Q: The target is an HMA domain-containing protein from a Nitrospirota bacterium: MAEIIIQIEGMECGHCAKEVSEALSGINGARKIRISLEKAFARIVFDESVTGADQMIGALDAIGFKAVLSDS

The starting binder is a nanobody: QVQLQESGGGLVQAGDSLRLSCTTSGSTFGLFDMGWFRQAPGEEREFGASINIGGNTDYADSVKGRFTISRDNAKNTVYLQMNSLKAEDTAVYYCAAFSPFSDSEGFGYDYWGQGTQVTVSS

This is the structural model for those sequences.
């Protein structure tokens, strides 16, 4: 299990946060997701043998949200 | 405030089936990951099964193939179908909910039910 934090541009409302949560939850290997709408980030625990940051960023890009890895 | 209420527990014989239900109140169920945990007397609470908002499930090895978690978002309800019950399945079963929007620093479940007793006689 690994954990990352991603910053998400354009996530400014509850509906947006729900869409982000659903997109990330649909990724095979994503285990736990915490979202801060106020700070515009997601903290994600995932199975690194199954998925990784690129898949998460790609899934958000596919629904219109630009995302980048945060420095820890 | 989120409240979870378990039901469907009882006394059954080994080999029987039971279906547990857990209904939420006061919050939007469709935003939560849901889980079932269990605790036998004198033991620590242990993970049984989980289902996320995308429908992905996970099971403890001890229950794989016998237990099935499912959810009905229209009824704000998560289910645990327990087949081929064994005496070692005897425990208090707890429903738990995980909110992606909680301020908690950890990734533990945020809300817990009161528990329902399942007793499997041999």
């Amino acid at each position: 299990m690994a954990e990352i934090i991603i910053q998400i541009e354009g996530m400014e409302c509850g509906h947006c946060a729900k869409e982000v949560s659903e997109a990330l939850s649909g990724i095979n290997g994503a285990r736990k997701i915490r979202i801060s709408l106020e700070k515009a980030f997601a903290r994600i625990v995932f199975d690194e043998s199954v998925t990784g940051a690129d898949q998460m960023i790609g899934a958000l890009d596919a629904i219109g949200f630009k995302a980048v890895l945060s420095d820890s | 405030q989120v409240q979870l209420q378990e039901s469907g527990g009882g006394l059954v014989q080994a080999g029987d089936s039971l279906r547990l239900s857990c209904t939420t109140s006061g919050s939007t169920f469709g935003l939560f990951d849901m889980g079932w945990f269990r605790q036998a007397p004198g033991e620590e609470r242990e993970f049984g099964a989980s289902i996320n908002i995308g429908g992905n499930t996970d099971y403890a090895d001890s229950v794989k193939g016998r237990f099935t978690i499912s959810r009905d978002n229209a009824k704000n309800t998560v289910y645990l179908q327990m087949n081929s019950l064994k005496a070692e399945d005897t425990a208090v079963y707890y429903c738990a909910a995980f909110s992606p929007f909680s301020d908690s620093e950890g990734f533990g479940y945020d809300y817990w039910g009161q528990g329902t007793q399942v007793t499997v006689s041999s």

With each chain numbered sequentially, how does the nanobody sit?

A: Its CDR1 and CDR2 loops meet a target helix, with binder Leu31 against target Lys18 and binder Ile53 against target Ser21, Glu22 and Ser25. CDR3 follows the target strand from Lys32 to Ile35, making backbone hydrogen bonds and aromatic contacts, and binder Asp110 forms a salt bridge with target Arg34. All structures and effects on binding here are computed estimates, untested by experiment.

Q: Each trial alters the running best nanobody, initially this one. What comes of asparagine 56 to tyrosine in CDR2?

A: It is predicted to be neutral, and Asn56 stays. The tyrosine gives up a hydrogen bond to the backbone of target Ser25 but bonds to that of target Asn28 and rests against it, apparently an even exchange.

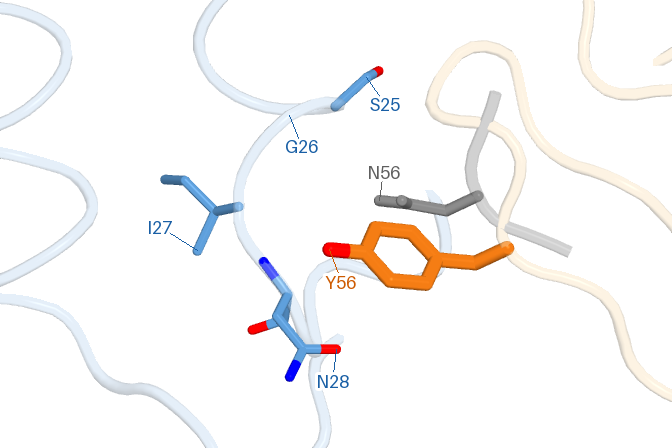
Asparagine 56 to tyrosine beside target Ser25 to Asn28, with the old side chain gray, the new one orange and target residues blue. In every panel, a dashed line is a polar contact in that particular model; only those that persist from model to model count as bonds in the text.

Q: What about leucine 31 to phenylalanine, asparagine 56 to valine and serine 104 to glycine?

A: The combination ranks far lower. Phe31 reaches target Glu22 as well as Lys18, but the nonpolar Val56 cannot keep the hydrogen bond to target Ser25. Position 104 only grazes the target either way. The lost bond may contribute, though no substitution is isolated.

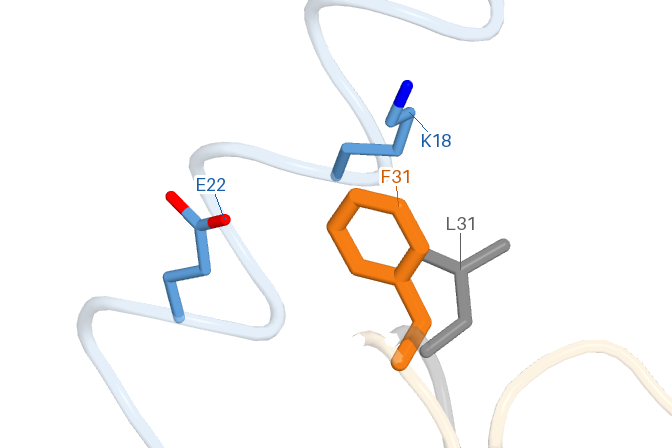
Leucine 31 to phenylalanine, with target Lys18 and Glu22.

Q: In CDR3, how do phenylalanine 98 to tyrosine, proline 100 to phenylalanine and phenylalanine 101 to tyrosine fare?

A: Together they are predicted to be severely damaging. Tyr98 and Tyr101 add hydrogen bonds to the backbone of target Ile33 and Gly14, respectively, and Phe100 meets target Ser21 and Ile33. However, binder Ile53 leaves target Ser25, and binder Tyr109 loses its bond to target Lys32. The added bulk may unsettle neighboring contacts.

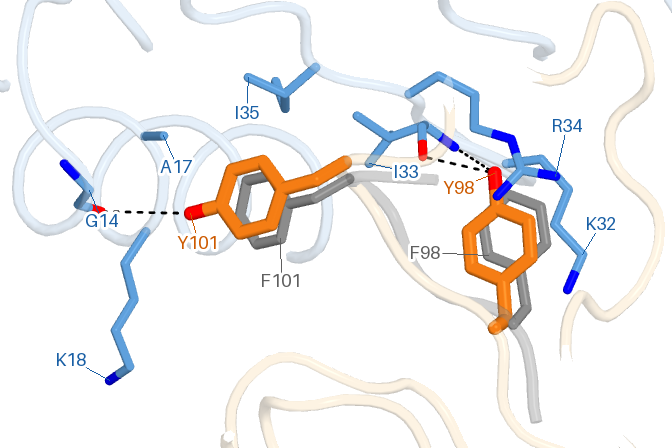
Phenylalanines 98 and 101 to tyrosine, with target Gly14, Ala17 and Lys32 to Ile35.

Q: And asparagine 56 to tyrosine, proline 100 to valine and phenylalanine 101 to isoleucine?

A: This set is computed to be favorable and becomes the running best. Val100 keeps proline's backbone bond with target Ile35 and nestles against target Ser21 and Ile33. Ile101 retains target Ala17 but leaves Ile35, while Tyr56 bonds to the backbone of target Gly26. Binder Ser102 and Asp103 gain hydrogen bonds to target Ile35 and Ser36, respectively. Compact, branched side chains may help CDR3 lie along the strand, though the credit belongs to the set.

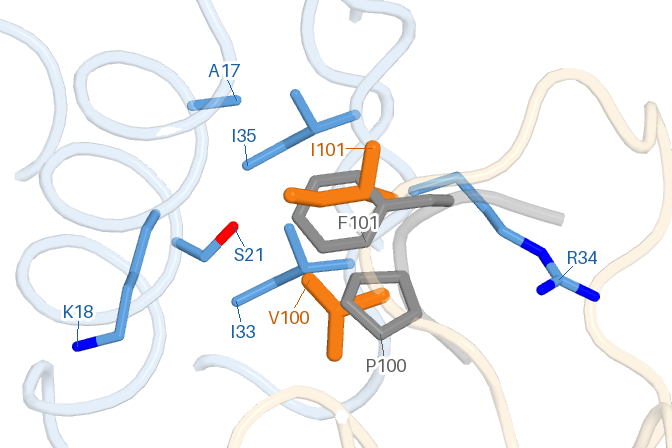
Proline 100 to valine and phenylalanine 101 to isoleucine, with target Ala17, Ser21, Ile33 and Ile35.

Q: What does glycine 106 to asparagine do?

A: It is predicted to be tolerated, without gain, so Gly106 stays. Both residues bond to target Arg34 through their backbone, which probably makes the side chain less important.

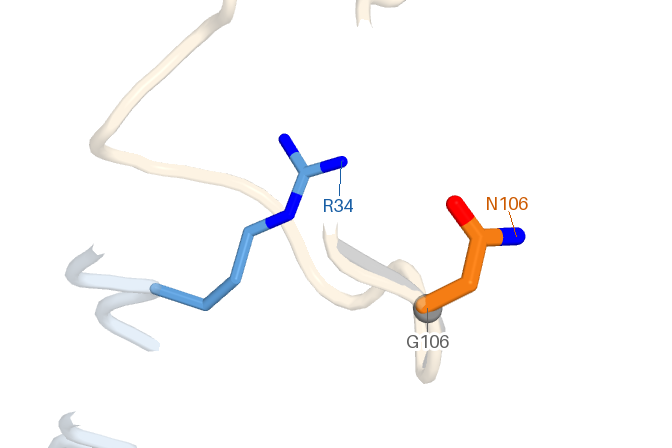
Glycine 106 to asparagine, with target Arg34.

Q: And glycine 108 to glutamate?

A: The substitution is predicted to be beneficial and joins the running best. The backbone bond to target Arg34 persists and no new contact appears, so the contacts leave the gain unexplained. Glutamate might stiffen the loop or complement the nearby positive charge.

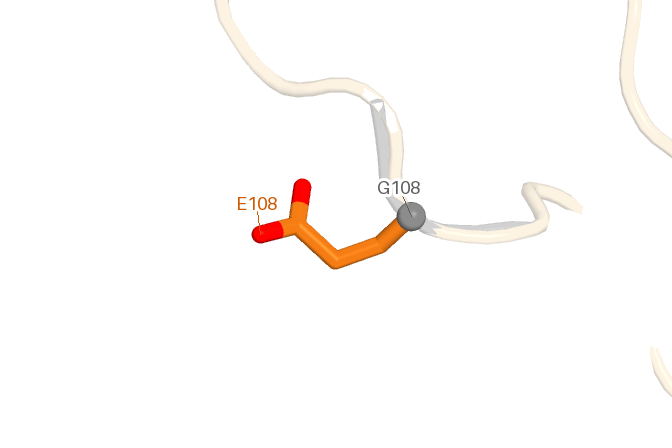
Glycine 108 to glutamate, with no target residue close enough to be drawn.

Q: How do leucine 31 to valine, glycine 54 to serine and aspartate 110 to serine compare?

A: They rank lower. Ser54 gains a bond to the backbone of target Ser25, but the shorter Val31 only brushes target Lys18, and Ser110 loses the salt bridge to target Arg34. The nanobody shifts, with binder Asp33 taking up that arginine and CDR2 losing several of its original contacts.

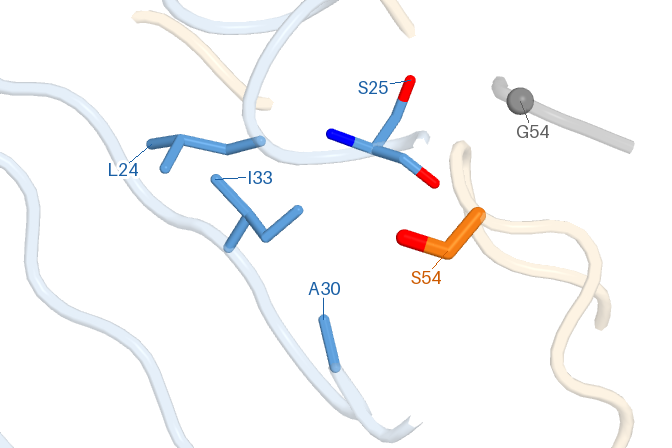
Glycine 54 to serine, with target Leu24, Ser25, Ala30 and Ile33.

Q: What follows from phenylalanine 98 to tyrosine, serine 102 to aspartate and aspartate 103 to histidine?

A: The trio is computed to be strongly unfavorable. Asp102 gains a salt bridge to target Arg34, and His103 removes a like-charge pairing with target Glu38. Yet the bond to target Ser36 disappears, Tyr98 leaves target Lys32 and Ile33, and CDR2 trades helix contacts for target Arg31. Better charge matching apparently cannot offset those losses.

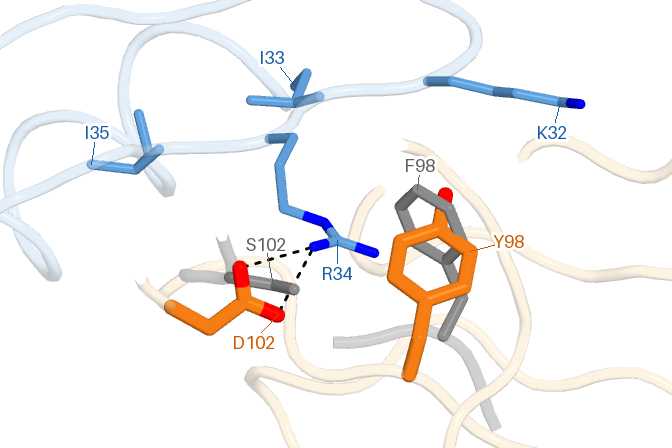
Serine 102 to aspartate and phenylalanine 98 to tyrosine, with target Lys32 to Ile35.

Q: What about glutamate 105 to proline?

A: This is predicted to be neutral, and Glu105 is kept. Proline preserves the backbone bond to target Arg43, suggesting that glutamate's charge contributes little here.

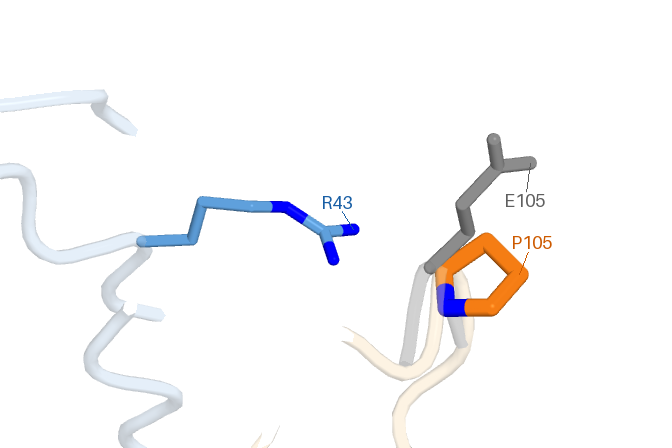
Glutamate 105 to proline, with target Arg43.

Q: And phenylalanine 98 to asparagine, isoleucine 101 to tyrosine and glycine 106 to asparagine?

A: The design ranks far lower, and its placement is too uncertain to describe contacts. Since Asn106 is tolerated alone in an earlier design, suspicion falls on removing the ring against target Lys32 to Arg34, or adding bulk beside target Ala17.

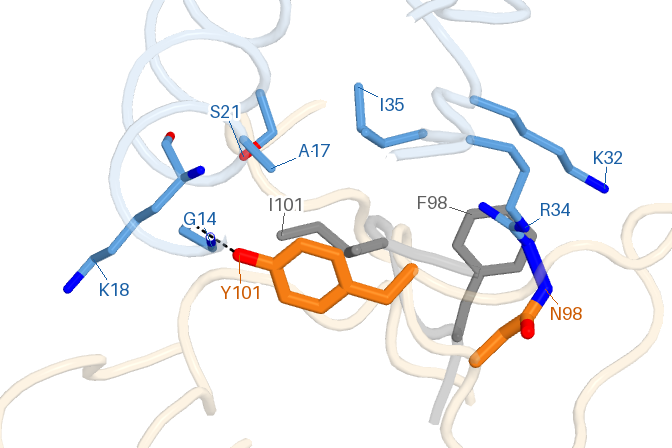
Isoleucine 101 to tyrosine and phenylalanine 98 to asparagine, with target Ala17, Lys32 and Arg34.

Q: Back in CDR2, what does asparagine 52 to glycine do?

A: It is predicted to be deleterious. Glycine has no amide side chain to bond with the backbone of target Ser25. Binder Ile53 also leaves target Glu22, and binder Tyr56 leaves target Gly26, so Asn52 seems to position the whole loop.

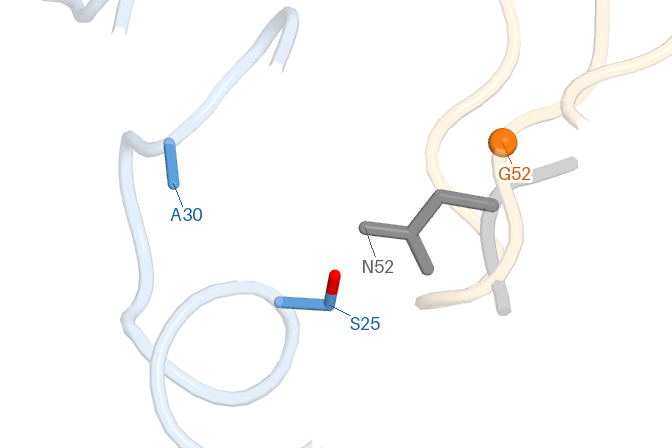
Asparagine 52 to glycine, with target Ser25 and Ala30.

Q: How does serine 104 to phenylalanine fare?

A: It ranks lower. The backbone bond at this position switches from target Arg43 to Arg34, and the ring finds no packing partner. Binder Tyr56 also loses target Gly26 and Ile27, hinting that the disturbance spreads beyond CDR3.

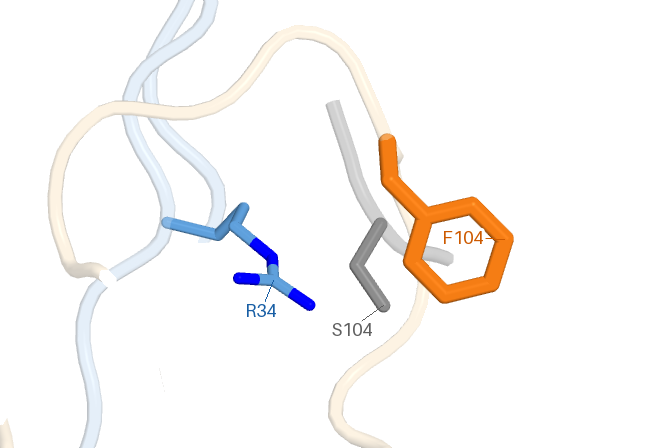
Serine 104 to phenylalanine, with target Arg34.

Q: And tyrosine 109 to asparagine?

A: That is computed to be unfavorable. In the running best, Tyr109 only skims target Lys32, yet replacing it shifts the nanobody, and CDR2 exchanges contacts with target Glu22, Ser25 and Gly26 for Arg31. The ring may support the binder's own loop shape.

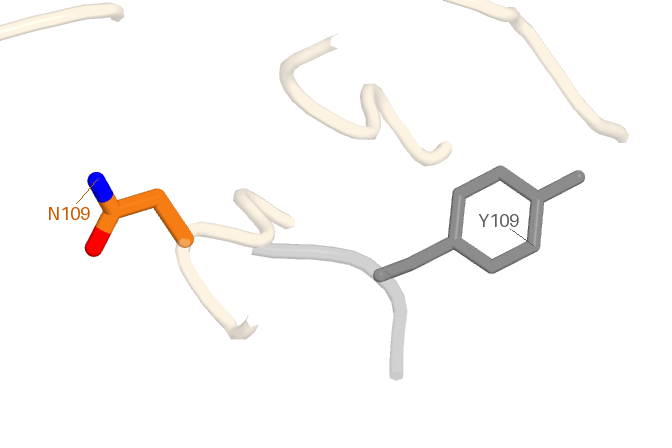
Tyrosine 109 to asparagine, with the old binder laid onto the new pose and no target residue close enough to be drawn.

Q: What of serine 99 to valine, isoleucine 101 to serine and phenylalanine 107 to leucine?

A: These are predicted to be highly damaging together. Val99 keeps the backbone bond to target Arg34, but Ser101 scarcely reaches target Ala17. Phe107 spans target Glu3, Lys32, Arg34, Arg43 and Val45, whereas leucine covers only Lys32 and Arg43. Lost packing plausibly outweighs a new salt bridge between binder Glu105 and target Lys39.

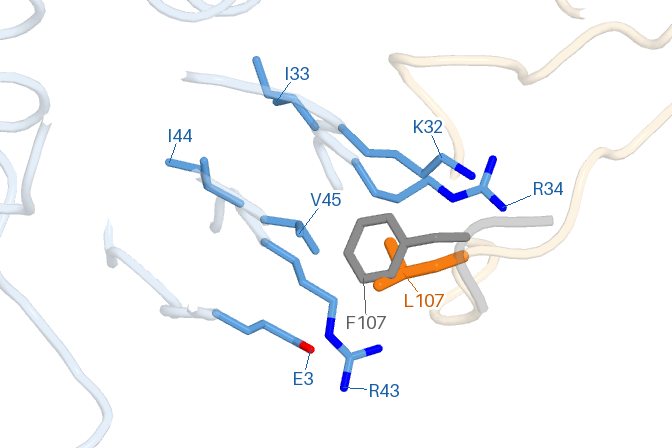
Phenylalanine 107 to leucine, with target Glu3, Lys32, Arg34, Arg43 and Val45.

Q: What about phenylalanine 107 to glutamate alone?

A: It ranks far lower. Glutamate makes a backbone bond to target Lys32, but forfeits the ring's packing and puts negative charge near target Glu3. CDR2 contacts also slip. Despite its basic residues, this patch seems to favor a broad ring lying across their long side chains.

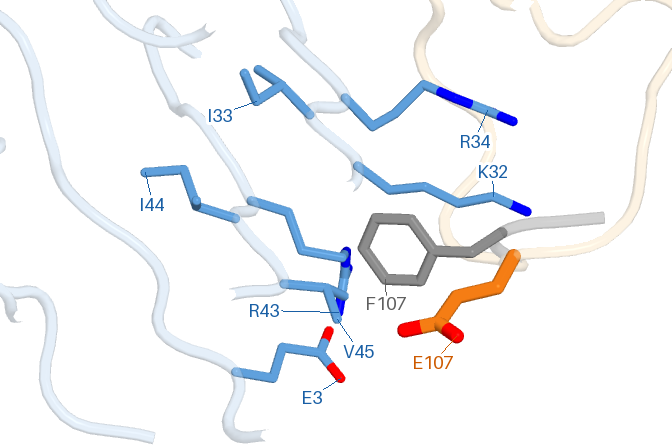
Phenylalanine 107 to glutamate, with target Glu3, Lys32, Arg34, Arg43 and Val45.

Q: How do glycine 54 to tyrosine, phenylalanine 98 to tyrosine and glycine 106 to serine turn out?

A: The combination is predicted to be advantageous and becomes the running best. Tyr54 covers target Ser25 and Gly26, which glycine hardly reaches, although binder Tyr56 releases target Ile27 and Asn28. Tyr98 keeps the ring's contacts and adds hydrogen bonds to target Arg34 and the Ile33 backbone. Ser106 preserves the backbone bond to target Arg34. Tyr98 also appears in two much lower-ranked designs, so its value may depend on its neighbors.

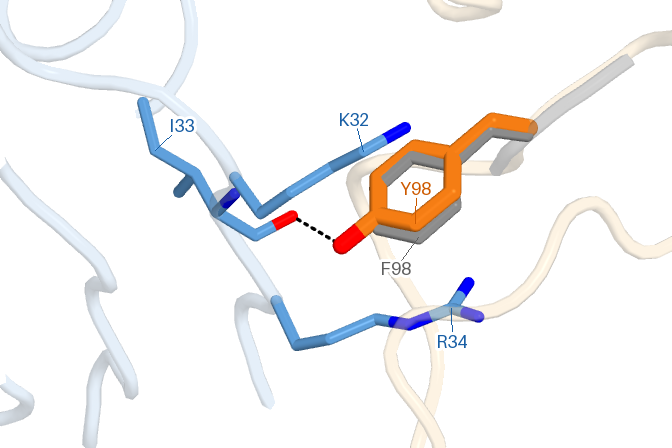
Phenylalanine 98 to tyrosine, with target Lys32, Ile33 and Arg34.

Q: What comes of serine 104 to proline, glutamate 105 to arginine and phenylalanine 107 to aspartate?

A: A strongly deleterious effect is predicted. Pro104 meets target Arg34, Phe41 and Arg43, but positions 104 and 105 both lose their backbone bonds to that last arginine. Asp107 forms a salt bridge with it while giving up the ring's packing, and binder Tyr98 leaves target Ile33. Again, an ion pair appears a poor replacement for broad contact.

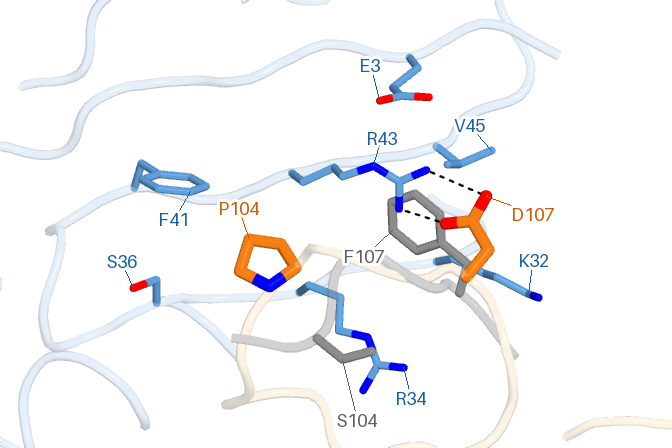
Phenylalanine 107 to aspartate and serine 104 to proline, with target Glu3, Arg34, Phe41 and Arg43.

Q: And serine 99 to asparagine, valine 100 to isoleucine and glutamate 108 to glycine?

A: The result ranks far lower. Positions 99 and 108 lose their backbone bonds to target Arg34. Ile100 still bonds with target Ile35 but, though larger than valine, no longer rests against target Ser21 and Ile33. Binder Asn52 and Ile53 lose helix contacts too. Undoing the beneficial Glu108 probably contributes.

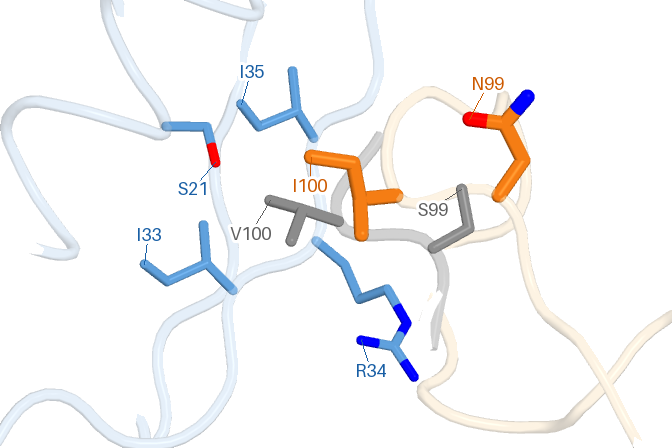
Valine 100 to isoleucine and serine 99 to asparagine, with target Ser21 and Ile33 to Ile35.

Q: What about tyrosine 54 to serine, tyrosine 56 to aspartate and aspartate 103 to phenylalanine?

A: They are computed to be strongly unfavorable. Ser54 bonds to the backbone of target Glu22 and Gly26, but Asp56 hardly meets the target, and Phe103 loses the bond to target Ser36. Removing both tyrosines strips packing from the helix end, which the new bonds apparently cannot replace.

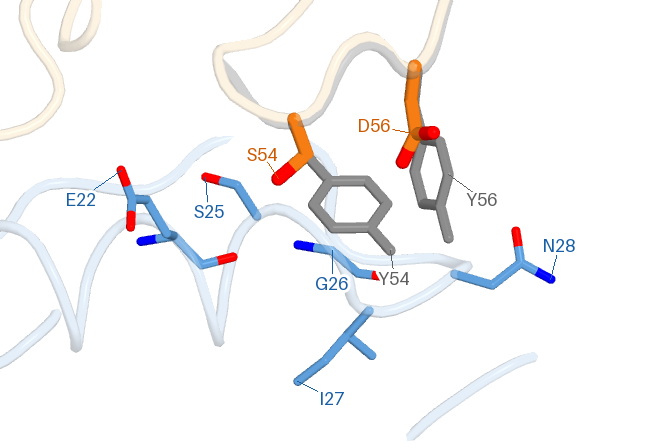
Tyrosine 54 to serine and tyrosine 56 to aspartate, with target Glu22 and Ser25 to Asn28.

Q: Which design is best overall?

A: The one carrying Tyr54, Tyr56, Tyr98, Val100, Ile101, Ser106 and Glu108. It ranks far higher than the start, with a confidently predicted interface: QVQLQESGGGLVQAGDSLRLSCTTSGSTFGLFDMGWFRQAPGEEREFGASINIYGYTDYADSVKGRFTISRDNAKNTVYLQMNSLKAEDTAVYYCAAYSVISDSESFEYDYWGQGTQVTVSS

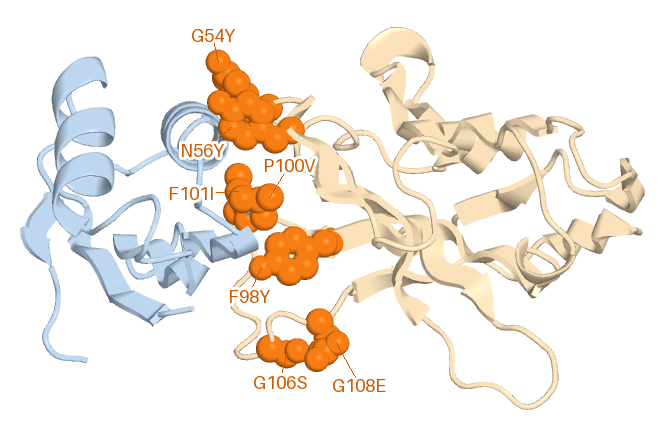
The final complex, with the target pale blue, the binder pale orange and side chains that differ from the start as orange spheres.

Q: What does this target want from a binder?

A: The predictions favor a CDR3 whose backbone bonds to target Arg34, Ile35 and Arg43, with aromatic rings at binder positions 98 and 107 covering the strands. They favor compact hydrophobic residues at 100 and 101, glutamate at 108 and tyrosine at 109. At the helix, binder Asn52 supplies a hydrogen bond, with Leu31, Ile53, Tyr54 and Tyr56 packing nearby. Binder positions 105 and 106 allow some variation.

Single substitutions argue against an acid at 107, phenylalanine at 104, and removing Asn52 or Tyr109. Combined ones suggest, less firmly, keeping the salt bridge from binder Asp110 and avoiding extra bulk at 100 and 101. Above all, the predictions discourage gaining a hydrogen bond or salt bridge at the expense of packing or of CDR2's seat on the helix.